# Substitutions in a minibinder against a Deinococcus RidA family protein

Target, a RidA family protein from Deinococcus: MDKALSLQARTFRIGLDSEEAAAHAGLLSRQVYLVLGRLIAELRAQQCTLRDVHRLTFLVTDIGSMGEAYECLEQLNDLNDPPAGSAVVVPALTHSGALVEVECVCSPEGTRTPAKAPQG

Starting binder: GKLGISVELEKNKDGNHVVTFGKPSSKEARKASIRLIKFFSRLLEQNPDKVEEIDKKLQEVIEKL

Predicted structure:
């Protein structure tokens, strides 16, 4: 079961490039919205929506940022049924000035499979 | 908890702080989860070495909701 889901699932990571990270240094909410907007665009390019996401993982540089990323996701109004996920505090991200990146696990609509049981 | 909230704080194997959250079962659970994550993240930021103690308090709050 898990191996079959893994073969169909896609994992990708979205972050700002070096110029974007520098331009928005210190602006956590701006970076989250930019990263989430790119995530949604990439999902659409793969013929997925947020509904097809099995898990979102936010990578952040500060403990205090863990809730902000999730709150920004809820504010986009594209998410009626948000996925499970996590936020991980890491020492640094890809580029100087980057405060947040997101990793996404999804399955294309034509290959949708149930999420893993059990969660707890 | 009647809301079925699933939020946990921990350190992973690399020593990084992690919040893990389950899929919320309702709009009310979702809003409460965000508020809990924000509040307990602030406590954890102030006391980064006390993740287990802070998570225990978080679970006690969740149980009452």

All structures and outcomes here are computed predictions, not measurements, and real binding may differ.

## Val18→Thr

The starting binder is the first template, the best design so far on which each variant is built. Its Val18, in the second strand, rests against target Val88. After Val18→Thr, the predicted affinity is much lower. Threonine still touches Val88, so the likely cost is a hydroxyl placed against a nonpolar side chain.

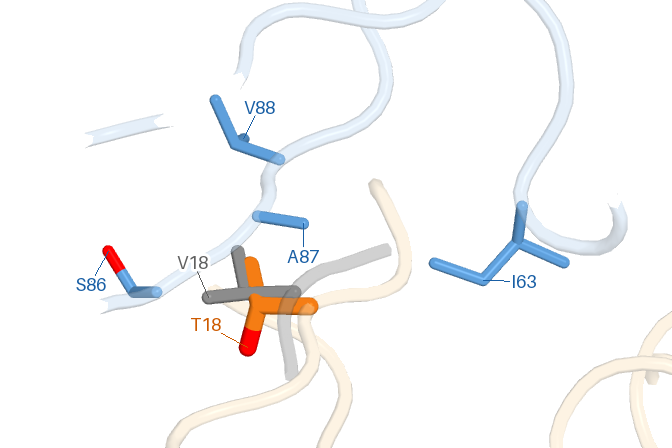
Val18→Thr, with the old side chain gray, the new one orange, and target Ile63, Ser86, Ala87 and Val88 blue. In every panel, a dashed line is a polar contact in that particular model; the text goes by what most predictions agree on, which may be fewer bonds.

## His17→Tyr and Leu44→Phe

Binder His17 touches target Ile63 and Val89 and hydrogen bonds to Val89 through the backbone. Leu44, in the binder's first helix, also meets Ile63. With both substitutions, the binder is expected to bind much more loosely. Tyr17 keeps Val89 but loses Ile63, which Phe44 still touches. The larger rings may fit poorly here, though their effects are not separated.

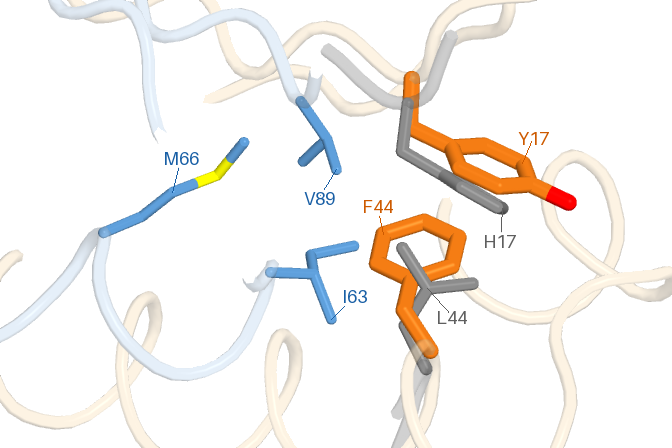
His17→Tyr and Leu44→Phe, with target Ile63, Met66 and Val89.

## Thr20→Ser and Glu45→Pro

Binder Thr20 only grazes target Gly85 and Ser86, while Glu45 lies against target Ile63. This variant probably binds far less strongly, according to the model. Both positions keep their contacts, but binder Ile37 shifts from target Gly67 to Met66. Proline lacks a backbone NH and may distort the helix, although serine could also contribute.

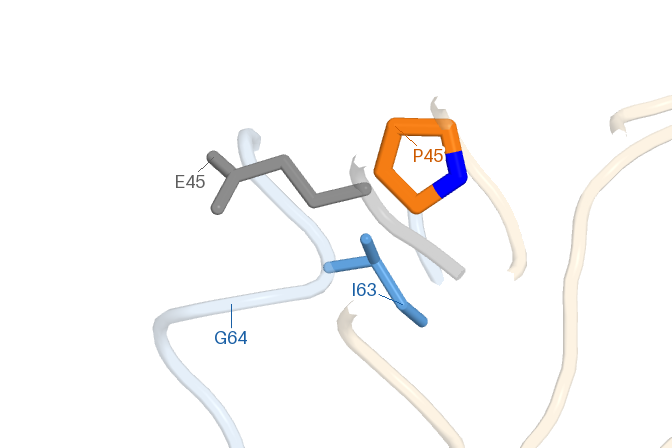
Glu45→Pro, with target Ile63 and Gly64.

## Lys23→Ile and Arg30→Lys

The binder's loop residue Lys23 forms a salt bridge with target Asp81. Its helix residue Arg30 forms another with target Glu74 and touches Pro82. After these substitutions, the computed affinity is much lower.

Ile23 moves to target Tyr70, Leu73, Glu74 and Pro82, while Lys30 keeps its salt bridge but leaves Pro82. The loop appears to settle differently, and either change could be responsible.

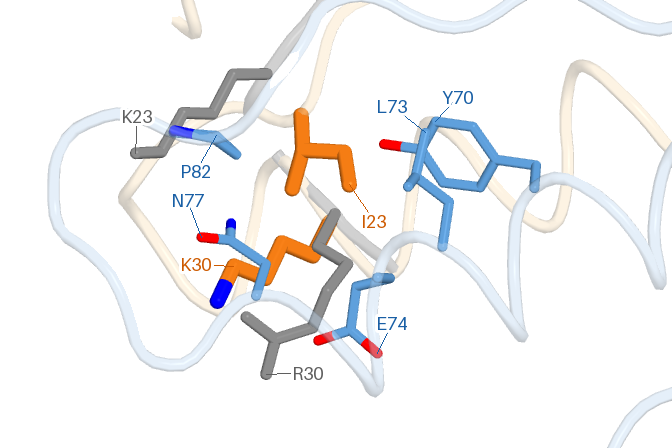
Lys23→Ile and Arg30→Lys, with the old binder laid onto the new pose beside target Tyr70, Leu73, Glu74 and Pro82.

## His17→Ser

Binder His17 spans target Ile63 and Val89. Once serine replaces it, the binder is predicted to bind much more loosely. The backbone hydrogen bond survives, but both Ser17 and its neighbor Asn16 lose their packing against Val89. Serine is probably too short to cover this nonpolar patch.

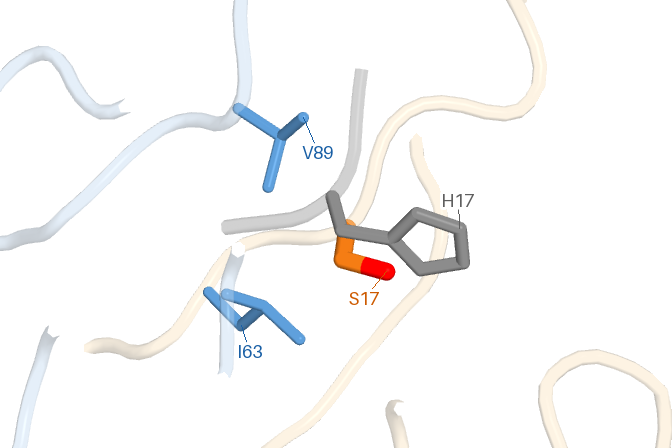
His17→Ser, with target Ile63 and Val89.

## Leu44→Gln

Binder Leu44 makes a hydrophobic contact with target Ile63. The Leu44→Gln variant is expected to bind far less strongly. The model cannot place it reliably, so there are no new contacts to interpret. A polar amide is plausibly a poor partner for isoleucine.

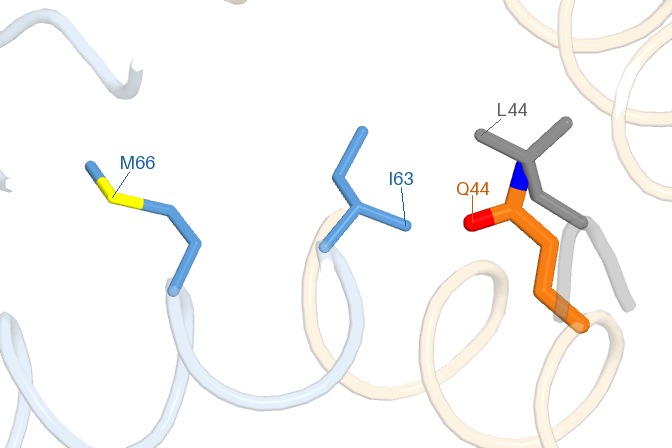
Leu44→Gln, with target Ile63 and Met66.

## Lys38→Val and Ser41→Leu

On the binder helix, Lys38 touches target Gly67 and forms a salt bridge with Glu71, while Ser41 skims target Ile63, Met66 and Gly67. After both substitutions, the modelled affinity is much lower. Leu41 reaches Ile63 and Met66, but Val38 retains only Gly67. Losing Glu71 or crowding the helix face may outweigh the added packing.

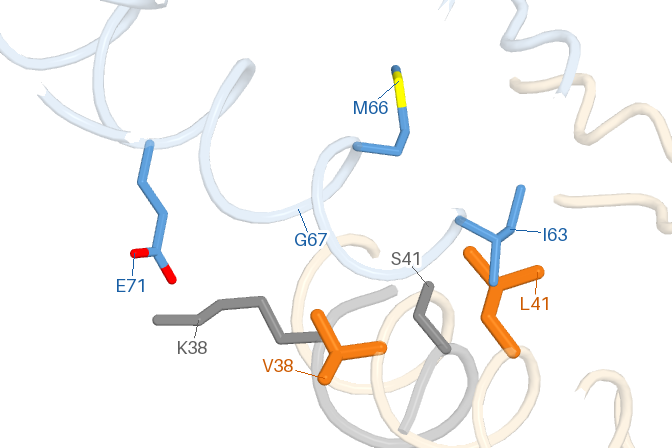
Lys38→Val and Ser41→Leu, with target Ile63, Met66, Gly67 and Glu71.

## Phe21→Gln

Phe21, on the binder strand, sits against target Tyr70, Ala84, Gly85 and Ser86, with a backbone hydrogen bond to Gly85. With glutamine there, the binder is predicted to bind much more loosely. No dependable placement emerges, which suggests that the aromatic ring helps anchor the strand.

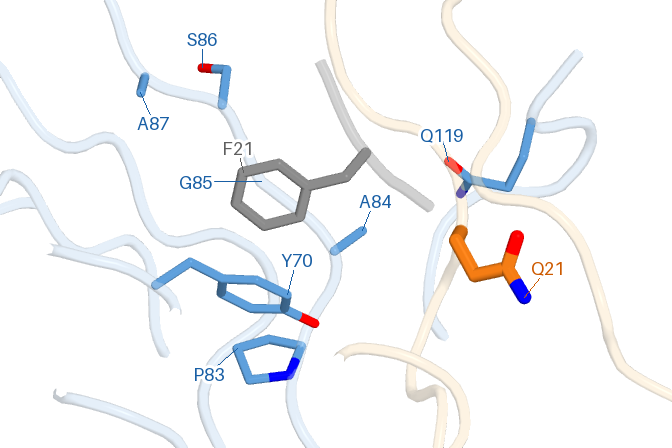
Phe21→Gln laid onto the template's pose, with target Tyr70 and Pro83 through Ala87.

## Thr20→Gln and Phe21→Thr

Binder Thr20 has little contact with the target, whereas Phe21 lies between target Tyr70 and the strand at Gly85. This variant probably binds far less strongly, by the prediction. Its position on the target is uncertain. Loss of the ring could suffice, given Phe21→Gln, but the effect of Gln20 is unknown.

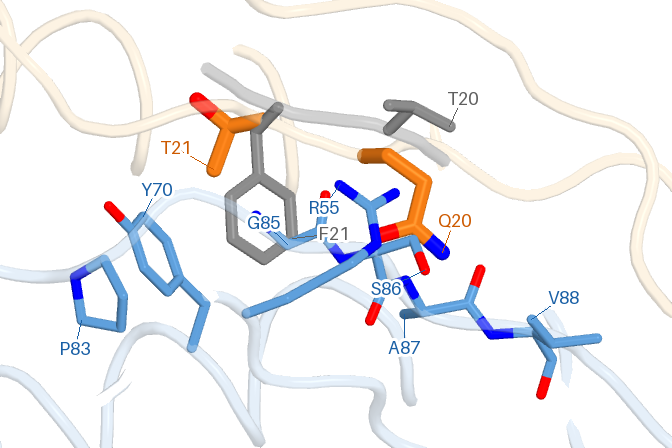
Thr20→Gln and Phe21→Thr laid onto the template's pose, with target Arg55, Tyr70, Gly85 and Ser86.

## Gly22→Met

Gly22, in the binder loop, just brushes target Ala84. After Gly22→Met, the predicted affinity is much lower. Methionine adds no real contact, while binder Phe21 loses Ala84 and binder Pro24 loses target Pro82. The loop may need a backbone shape that glycine adopts more easily.

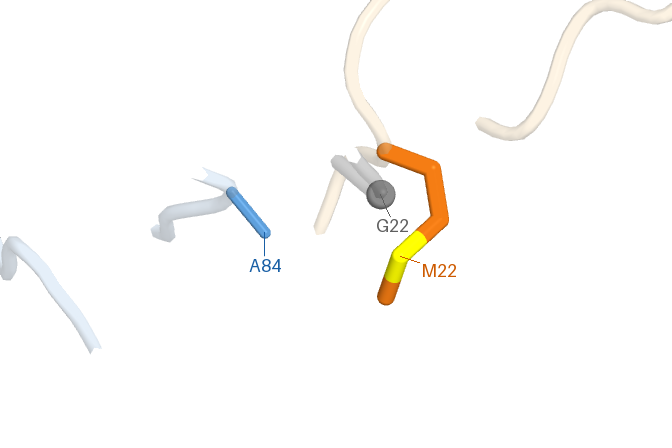
Gly22→Met, with target Ala84.

## Phe21→Trp

Binder Phe21 contacts target Tyr70 and Ala84 through Ser86. Once tryptophan takes its place, the binder is predicted to bind more tightly. Trp21 keeps those contacts and the backbone bond to Gly85, and also reaches target Phe58. The larger indole probably fills this partly aromatic site more completely. This variant becomes the template.

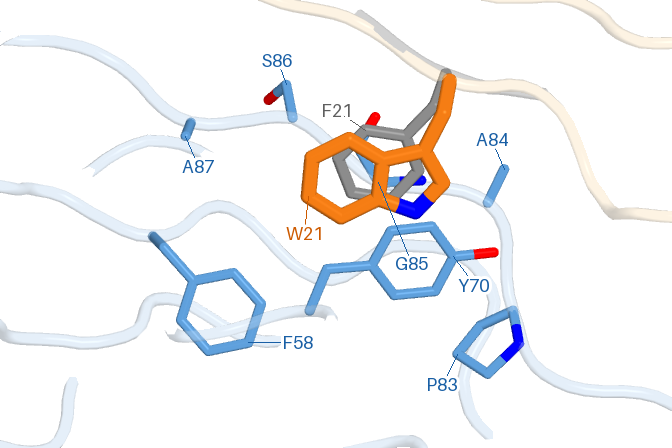
Phe21→Trp, with target Phe58, Tyr70 and Pro83 through Ala87.

## Trp21→Val

The template's Trp21 touches target Phe58, Tyr70 and Ala84 through Ser86. The Trp21→Val variant is expected to bind far less strongly. Valine keeps only Tyr70 and the backbone bond to Gly85. Although it suits a strand, it seems too small for this site.

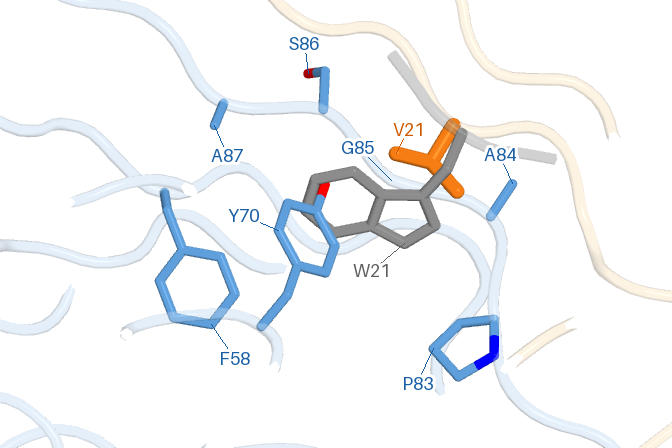
Trp21→Val, with target Phe58, Tyr70 and Pro83 through Ala87.

## Leu44→Phe

Binder Leu44, against target Ile63, now changes to phenylalanine alone. After this substitution, the computed affinity is much lower. Phe44 still meets Ile63, but binder Lys38 loses packing with target Glu71, and binder Glu45 approaches the like-charged target Asp62. The bulky ring may nudge the helix out of position.

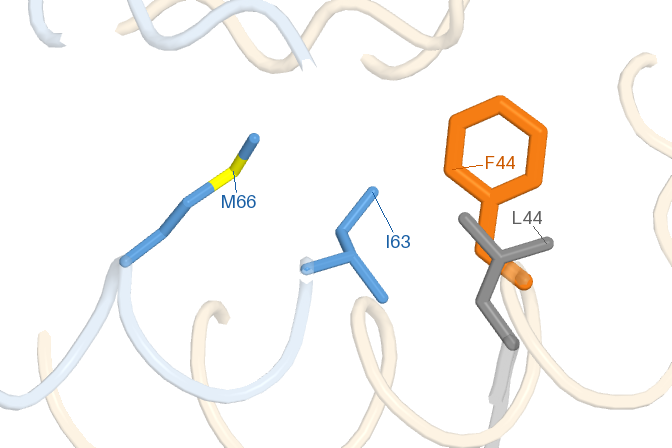
Leu44→Phe, with target Ile63 and Met66.

## Lys23→Glu

Binder Lys23 forms a salt bridge with target Asp81. With its charge reversed, the binder is predicted to bind more loosely. Glu23 lies against target Pro83 and Ala84 instead, and the bridge is gone. An acidic side chain is probably unwelcome near Asp81.

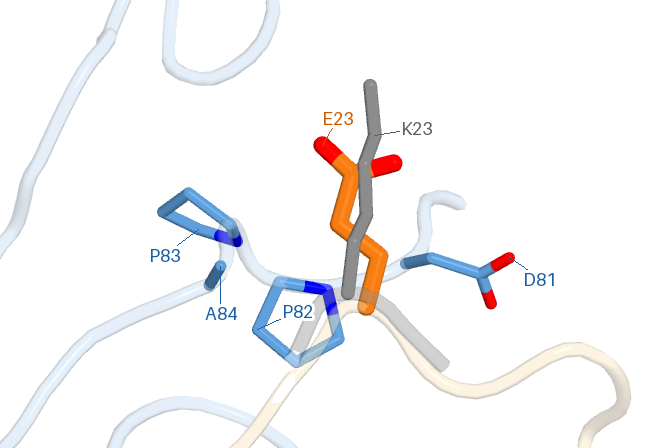
Lys23→Glu, with target Asp81 through Ala84.

## Trp21→Leu

Binder Trp21 reaches from the target strand at Gly85 to Phe58 and Tyr70. The Trp21→Leu variant probably binds far less strongly, according to the model. Like valine, leucine retains only Tyr70 and the backbone bond. Hydrophobicity alone seems insufficient without a broad, flat ring.

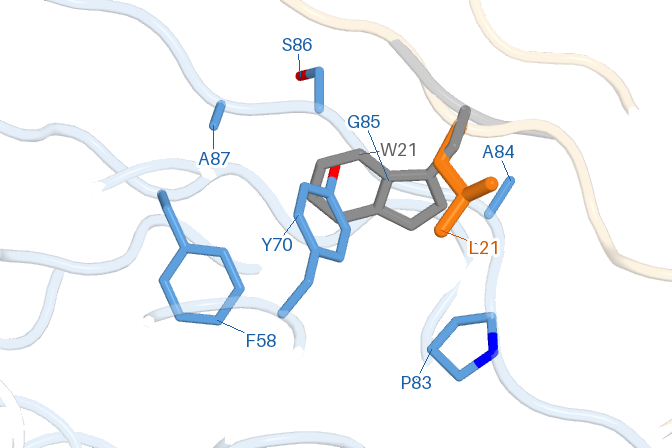
Trp21→Leu, with target Phe58, Tyr70 and Pro83 through Ala87.

## Pro24→Arg and Glu45→Tyr

Binder Pro24 touches target Pro82, and binder Glu45 touches target Ile63. After both substitutions, the predicted affinity is much lower.

Arg24 gains a salt bridge with target Glu74 and hydrogen bonds to Tyr70, Asp81 and Pro83, while Tyr45 adds target Gly64. However, binder His17 loses Ile63, and binder Val19 exchanges its packing against target Met66 and Ala87 for Ile63. New polar contacts may not repay a less rigid loop or disturbed strand packing, and neither substitution can be singled out.

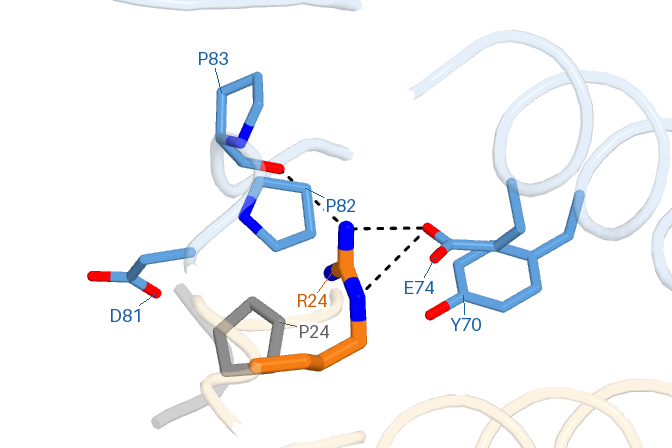
Pro24→Arg, with target Tyr70, Glu74 and Asp81 through Pro83.

## Val19→Leu and Ile34→Thr

On the binder strand, Val19 touches target Met66 and Ala87 and pairs with the Ala87 backbone. On the helix, Ile34 meets target Tyr70, Glu71 and Glu74. With both substitutions, the binder is expected to bind more tightly.

Leu19 keeps Met66 and the backbone bond but loses the Ala87 packing, and Thr34 makes little contact. Binder Arg30 gains hydrogen bonds to the target backbone at Glu74, Asn77 and Asn80, while binder Lys23 loses its salt bridge. The smaller threonine might let Arg30 settle closer, or leucine might fit Met66 better. Neither is tested alone, and both pass into the new template.

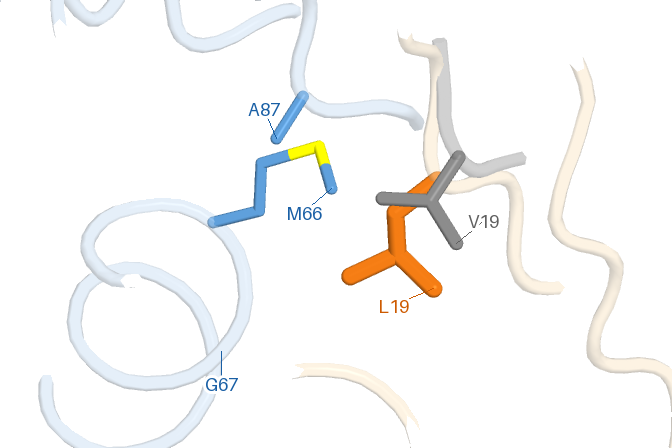
Val19→Leu, with target Met66, Gly67 and Ala87.

## Glu45→Arg

In this template, Glu45 lies against target Ile63 and Gly64. The Glu45→Arg variant is predicted to bind about as strongly. Arginine keeps both contacts and adds a salt bridge with target Asp62, whose benefit may be offset by the cost of shedding water and ordering a long side chain. The template keeps Glu45.

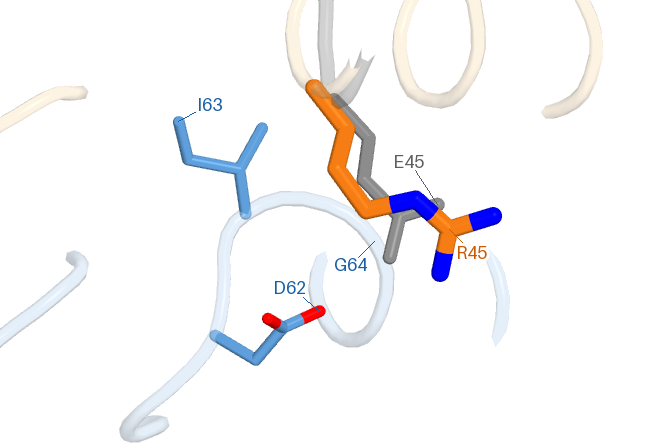
Glu45→Arg, with target Asp62, Ile63 and Gly64.

## Lys23→Met and Glu45→Asp

Binder Lys23 rests against target Asp81, and binder Glu45 against target Ile63 and Gly64. After both substitutions, the modelled affinity is much lower.

Met23 hardly reaches the target, and Asp45 loses Ile63 while sitting near the negative target Asp62. Binder Arg30 also loses its hydrogen bonds to the target backbone at Glu74 and Asn77. Weaker loop contact and charge repulsion may both contribute, and the template stays unchanged.

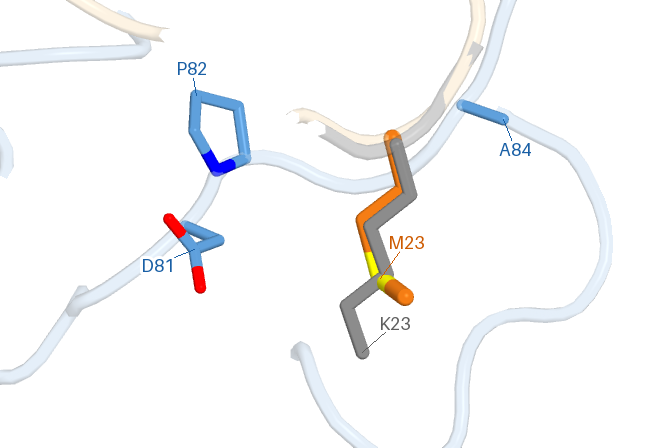
Lys23→Met, with target Asp81, Pro82 and Ala84.

## The design with Val19→Leu, Phe21→Trp and Ile34→Thr

The best design overall carries these three substitutions and is predicted to bind far more strongly than the starting binder. Its interface is modelled with confidence and includes a hydrogen bond from binder Trp21 to the backbone of target Pro83.

Final binder: GKLGISVELEKNKDGNHVLTWGKPSSKEARKASTRLIKFFSRLLEQNPDKVEEIDKKLQEVIEKL

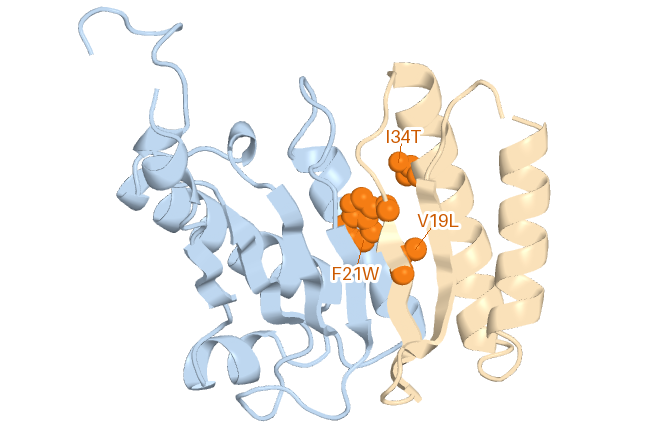
The final complex, with the target pale blue, the binder pale orange and the side chains that differ from the start as orange spheres.

## What this target wants from a binder

The predictions favor a binder strand whose positions 17, 19 and 21 pair with the target backbone at Val89, Ala87 and Gly85. The clearest preference is for a large aromatic at 21, ideally tryptophan reaching target Phe58 and Tyr70; the aliphatic and polar replacements all fare poorly. Histidine is favored at 17, and nonpolar valine at 18 against target Val88. Leucine at 19, against target Met66, is supported only together with threonine at 34.

On the binder helix, the predictions favor leucine at 44 against target Ile63 over a polar or aromatic residue. The best design also retains Arg30 against target Glu74 and the loop beyond it, and Lys38 against target Glu71, although neither is tested alone. Position 45 accepts a long side chain of either charge, while proline, tyrosine and aspartate appear there only in unfavorable pairs.

In the binder loop, the predictions favor keeping Gly22, avoiding an acid at 23 and, less certainly, keeping Pro24. They give no reward for extra contacts that come at the expense of the fit of the strand and loop.